The target is the ParE-like toxin domain protein of a gammaproteobacterial type II toxin-antitoxin system: MSGELSEAGIEVYESPVFKKALDMLCDEDVAIIEDEIDIIIANPEIGQQKRGDLSYLRVHKFSLNGQQVLLGYNWQEEKLTLHLLMKISTITPKSVARLI

The starting binder is a nanobody: QVQLQESGGGLVQAGGSLRLSCKASGITFSTYNMTWYRQAPGKERELVALITTKGRTYTVDSVKGRFTISRDNVQNTVYLEMNNLKPEDTAVYYCNAQNSNGRLRYWGQGTQVTVSS

The site combines the target's N-terminal loop with a helix carrying acidic Glu34, Asp35, Glu36 and Asp38 among hydrophobic Ile37, Ile39 and Ile41. The nanobody's CDR1 and CDR2 loops meet the helix, while CDR3 also reaches the N-terminal loop. Numbering is sequential along each chain, with no antibody scheme. All structures and binding effects here come from computation rather than measurement.

The first step is p.Thr52Asp/p.Arg56Met in CDR2, following which predicted binding is greatly reduced. Both original residues rest against target Asp35, and Arg56 forms salt bridges to target Asp35 and Glu36. The variant has no reliable pose, but adding an acid and removing a base here plausibly causes repulsion.

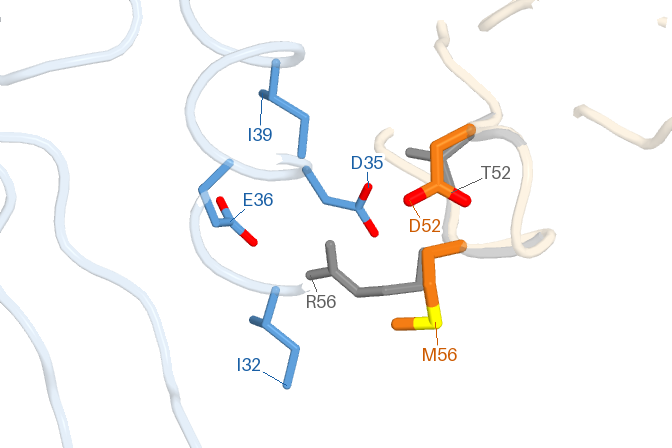
p.Thr52Asp/p.Arg56Met on the earlier pose, with old side chains gray, new ones orange, and target residues including Asp35 and Glu36 blue. Throughout, dashed lines are the polar contacts of just the one model drawn; the discussion ignores those that don't recur across predictions.

Against the starting design, p.Asn33Tyr/p.Arg105His loses heavily on predicted affinity. Asn33 in CDR1 hydrogen-bonds to target Asp38, and Arg105 in CDR3 pairs with target Glu7 and Glu78. Mostly neutral histidine would replace that charge poorly, though the variant cannot be placed with confidence.

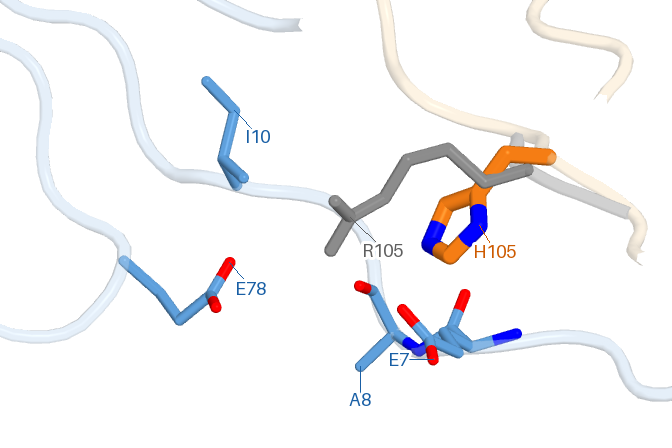
p.Arg105His on the earlier pose, beside target Glu7 and Glu78.

For p.Gln98Pro/p.Arg103Tyr in CDR3, computed affinity is far lower. The original residues only brush the target, and no dependable pose emerges, so contacts do not explain the drop. Proline may distort the loop.

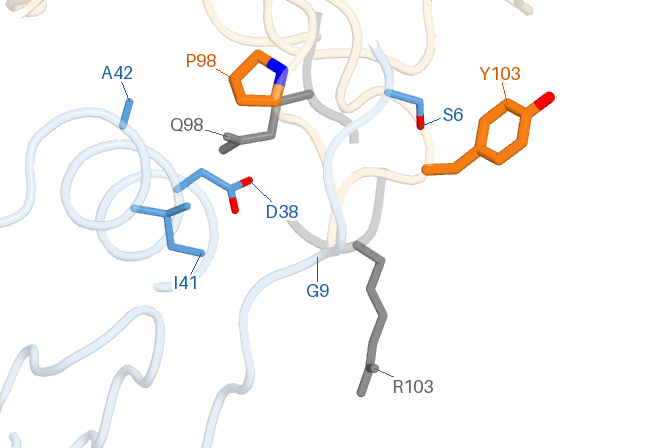
p.Gln98Pro/p.Arg103Tyr on the earlier pose, near target Gly9, Asp38 and Ala42.

p.Asn33Ala/p.Lys54Ser makes predicted binding stronger. Ala33 gives up the hydrogen bond to target Asp38, whose backbone now bonds to binder Gln98. In CDR2, Ser54 swaps a salt bridge to target Asp35 for a hydrogen bond. Smaller side chains may let the helix settle more comfortably. Both mutations carry forward in the best design so far.

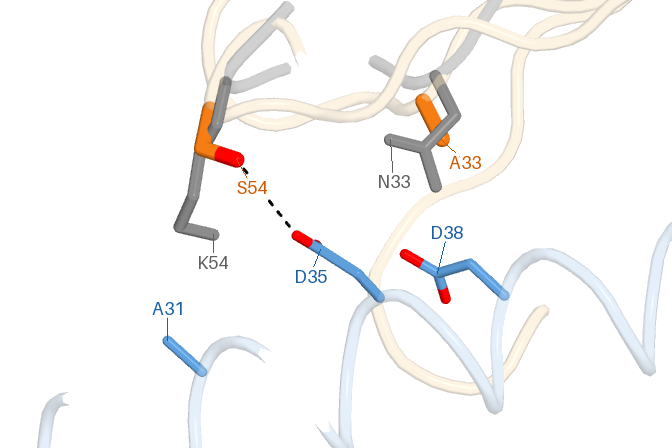
p.Asn33Ala/p.Lys54Ser with target Ala31, Asp35 and Asp38.

After p.Tyr58Asp/p.Asn99Asp, modelled binding deteriorates. Tyr58 in CDR2 lies against target Ile39 and Ile46, whereas aspartate only grazes Ile39. Binder position 99 hardly meets target Asp38 either way. Lost hydrophobic packing is a likely cost, and extra negative charge may add to it.

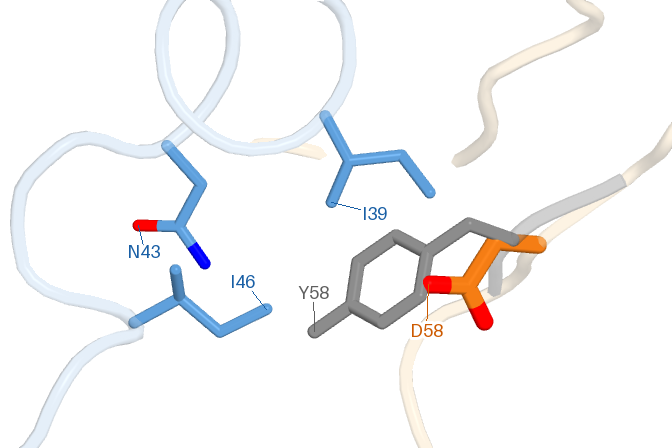
p.Tyr58Asp with target Ile39, Asn43 and Ile46.

Following p.Tyr58Asp/p.Arg105Ser, predicted binding is sharply reduced. Position 58 again loses its hold on the target isoleucines. Arg105 only skims the target's N-terminal loop in the current model, as does serine, so the contacts leave the larger drop unexplained.

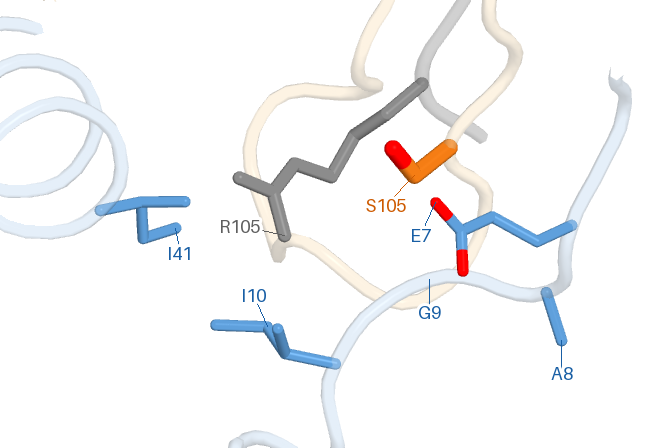
p.Arg105Ser with target Glu7, Ala8 and Gly9.

Against the best design so far, the CDR3 variant p.Gly102Arg/p.Arg103Asn wins on predicted affinity. Arg102 keeps glycine's backbone hydrogen bond to target Ile10. It adds salt bridges to target Glu34 and Asp38, a hydrogen bond to the Glu34 backbone, and packing against Ile37 and Ile41. Arginine's long stem and charged tip seem well suited to this partly greasy, partly acidic helix. Asn103 turns a faint contact with target Gly9 into a backbone hydrogen bond, so either mutation may contribute. Both are kept.

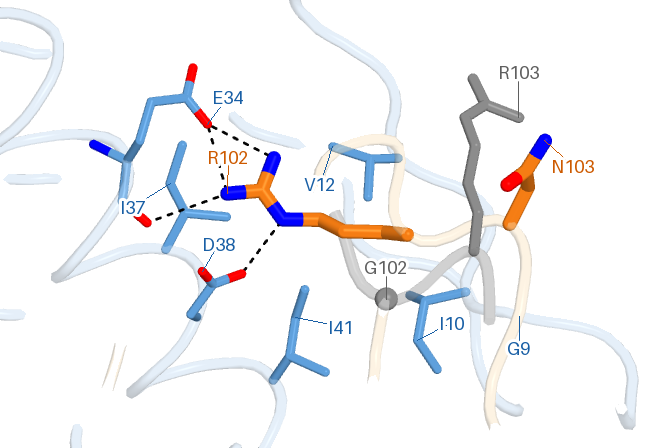
p.Gly102Arg/p.Arg103Asn with target Gly9, Ile10, Glu34, Ile37, Asp38 and Ile41.

For p.Ser54Arg/p.Arg102Gly, computed affinity is lower than for that new best design. Glycine retains the backbone bond to target Ile10 but surrenders arginine's helix contacts. Arg54 leans on target Ala31 instead of bonding to Asp35, so a positive charge near an acid does not guarantee a salt bridge.

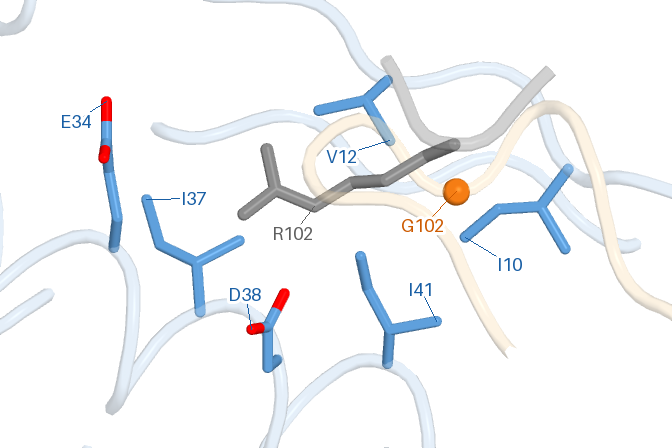
p.Arg102Gly with target Ile10, Glu34 and Asp38.

p.Leu104His/p.Arg105His makes predicted binding weaker. His104 packs against target Leu5, where leucine had little contact with the target. In the best design so far, however, Arg105 has salt bridges to target Glu7 and Glu78 and hydrogen bonds to the loop's backbone, while His105 merely rests on Glu7. The new packing apparently cannot repay that loss.

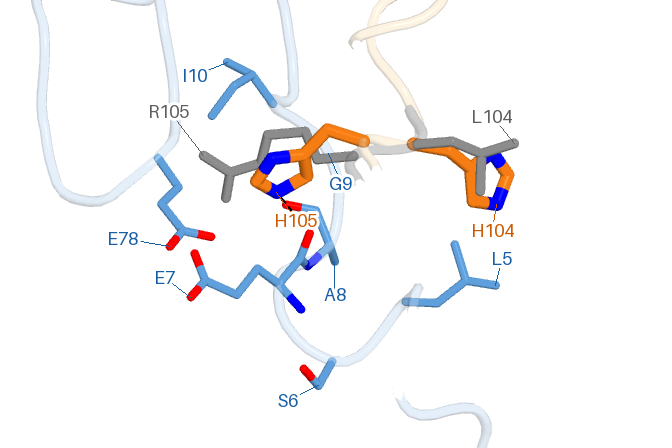
p.Leu104His/p.Arg105His with target Leu5, Glu7 and Glu78.

Modelled binding deteriorates after p.Thr52Ser/p.Arg102Val. Serine preserves threonine's hydrogen bond and packing with target Asp35, but short, uncharged valine makes no lasting target contact. This points to the loss of Arg102's grip on the helix as the main cost.

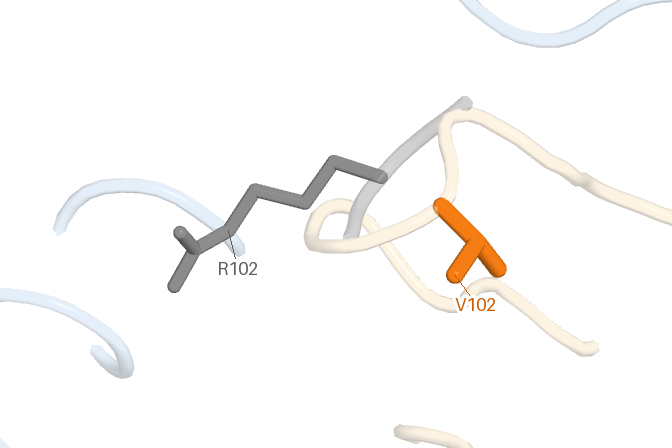
p.Arg102Val, with the old binder laid onto the new pose.

Following p.Tyr58His/p.Arg102Lys, predicted binding is reduced. His58 still meets target Ile39 but lacks tyrosine's packing on Ile46 and hydrogen bond to Asn43. Lys102 keeps the positive charge yet finds no stable partner, suggesting that arginine's reach and branched tip matter too.

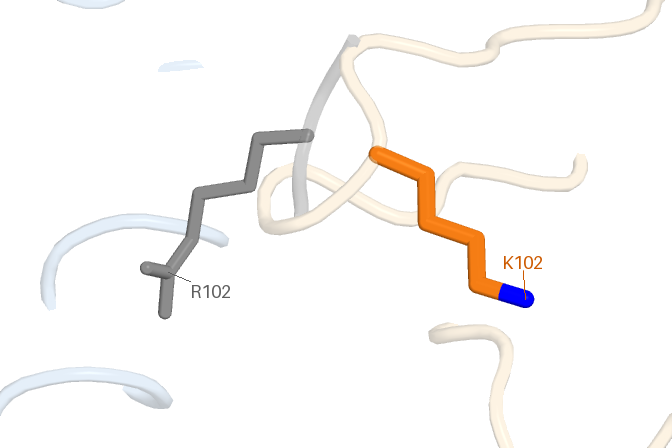
p.Arg102Lys, with the previous binder superimposed on the new pose.

Against the best design so far, p.Ser54Asp/p.Tyr106Met loses by a wide margin on predicted affinity. Ser54 hydrogen-bonds to target Asp35, and Tyr106 in CDR3 sits against target Ser6. Without a trustworthy pose for the variant, repulsion between binder Asp54 and target Asp35 is only a reasonable guess.

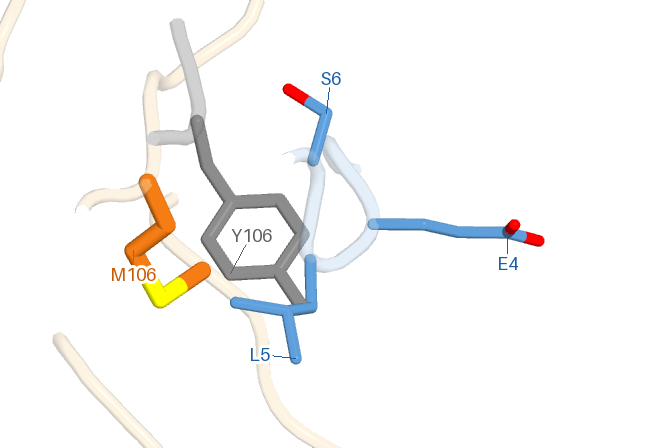
p.Tyr106Met with target Glu4, Leu5 and Ser6.

For p.Arg56Tyr/p.Arg102Lys, computed affinity is much lower. Tyr56 maintains packing against target Asp35 and Ile39 but cannot form arginine's salt bridge to Glu36. Lys102 again fails to engage. Losing charge pairs from both CDR2 and CDR3 may explain the size of the drop.

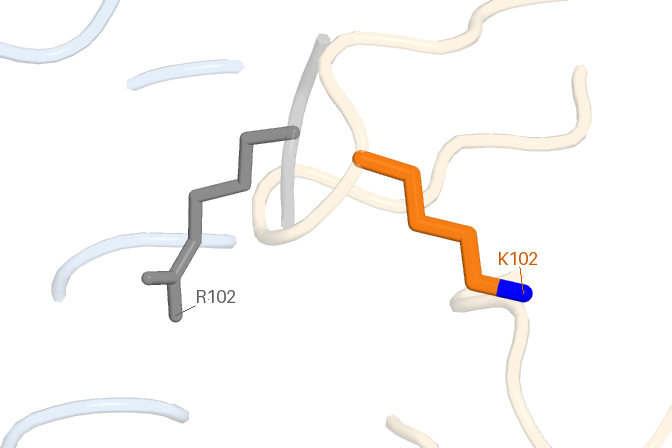
p.Arg102Lys, with the old binder overlaid on this variant's pose.

p.Leu50His/p.Tyr58Gln makes predicted binding far weaker. His50 keeps leucine's contact with target Ile39 and adds Asp38, while Gln58 retains target Ile39 but loses Ile46 and Asn43. Nearby, binder Arg56 switches its salt bridge from target Glu36 to Asp35, and binder Thr52 loses its hydrogen bond. These polar replacements probably suit the hydrophobic patch poorly and unsettle CDR2.

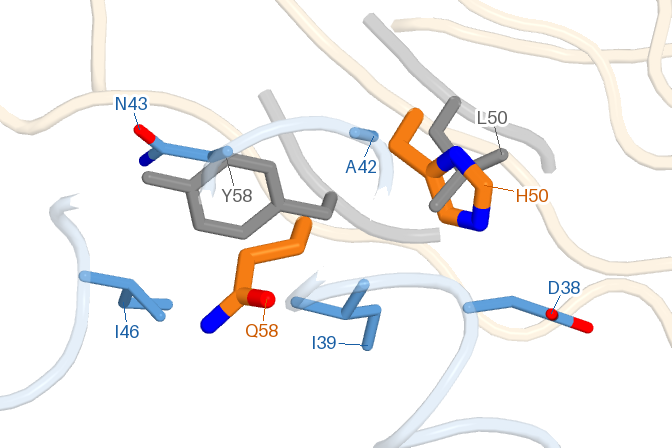
p.Leu50His/p.Tyr58Gln with target Asp38, Ile39, Asn43 and Ile46.

After p.Ser54Ile/p.Arg56Lys, modelled binding deteriorates markedly. Locally, the change looks modest: Ile54 bonds to target Asp35 through its backbone, and Lys56 preserves contacts with target Glu36 and Ile39. Farther away, binder Tyr58 leaves target Ile39, and binder Arg102 loses its hydrogen bonds to the backbones of target Ile10 and Glu34. A shift across the interface may be responsible.

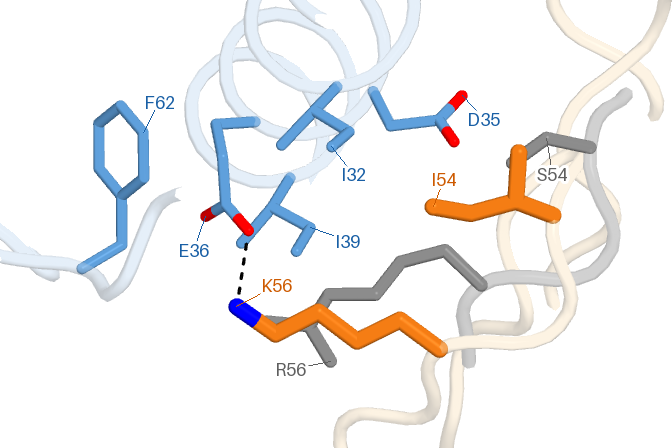
p.Ser54Ile/p.Arg56Lys with target Asp35, Glu36 and Ile39.

Following p.Ala33Phe/p.Thr52Ser, predicted binding is essentially unaltered. Phe33 presses against target Asp38, which alanine scarcely reaches, and Ser52 keeps the hydrogen bond to target Asp35 without threonine's packing. New framework contacts with target Ala42 and Asn43 may offset hydrogen bonds lost by binder Ser54 and Tyr58. This step is not carried forward.

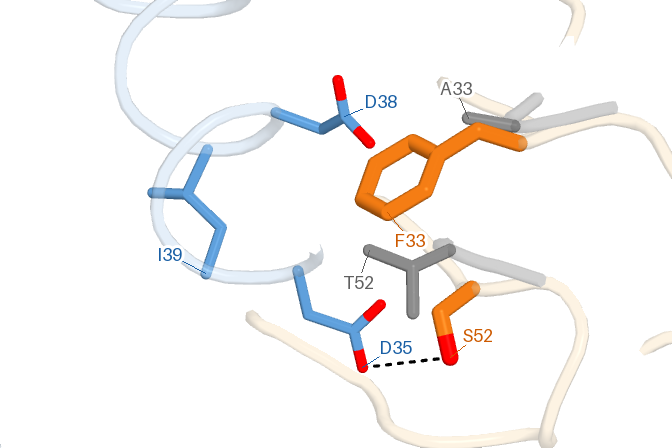
p.Ala33Phe/p.Thr52Ser with target Asp35, Asp38 and Ile39.

The best design overall carries p.Asn33Ala/p.Lys54Ser/p.Gly102Arg/p.Arg103Asn: QVQLQESGGGLVQAGGSLRLSCKASGITFSTYAMTWYRQAPGKERELVALITTSGRTYTVDSVKGRFTISRDNVQNTVYLEMNNLKPEDTAVYYCNAQNSNRNLRYWGQGTQVTVSS

It is predicted to bind far better than the starting nanobody, with moderate confidence in the modelled interface.

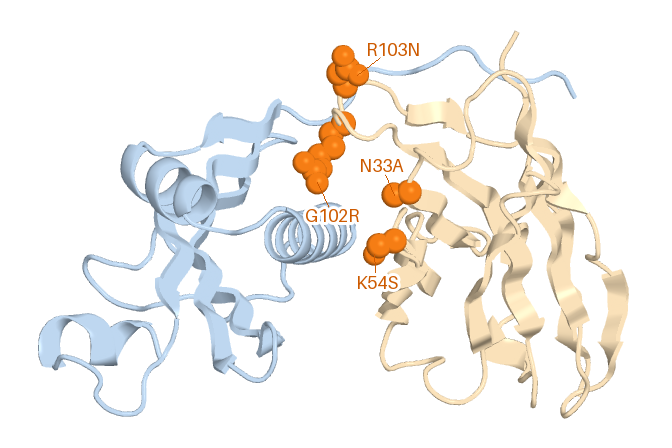
The final complex, with the target pale blue, the binder pale orange and the mutated side chains as orange spheres.

Against this target, the predictions favor arginines that reach its acids: binder Arg102 for target Glu34 and Asp38, binder Arg56 for target Glu36, and binder Arg105 for target Glu7 and Glu78. They also favor hydrophobic cover of target Ile39 and Ile46 by the binder's Leu50 and Tyr58, and small hydroxyl side chains at binder positions 52 and 54 beside target Asp35. Backbone hydrogen bonds from binder positions 102, 103 and 105 fasten CDR3 to the target's N-terminal loop, while binder position 33 appears to accept either alanine or phenylalanine.

The predictions argue against new acids facing the helix, smaller polar replacements for Tyr58, and replacing those arginines, even with lysine at 56 or 102. Because every step changes a pair of residues, each single-position preference remains an inference.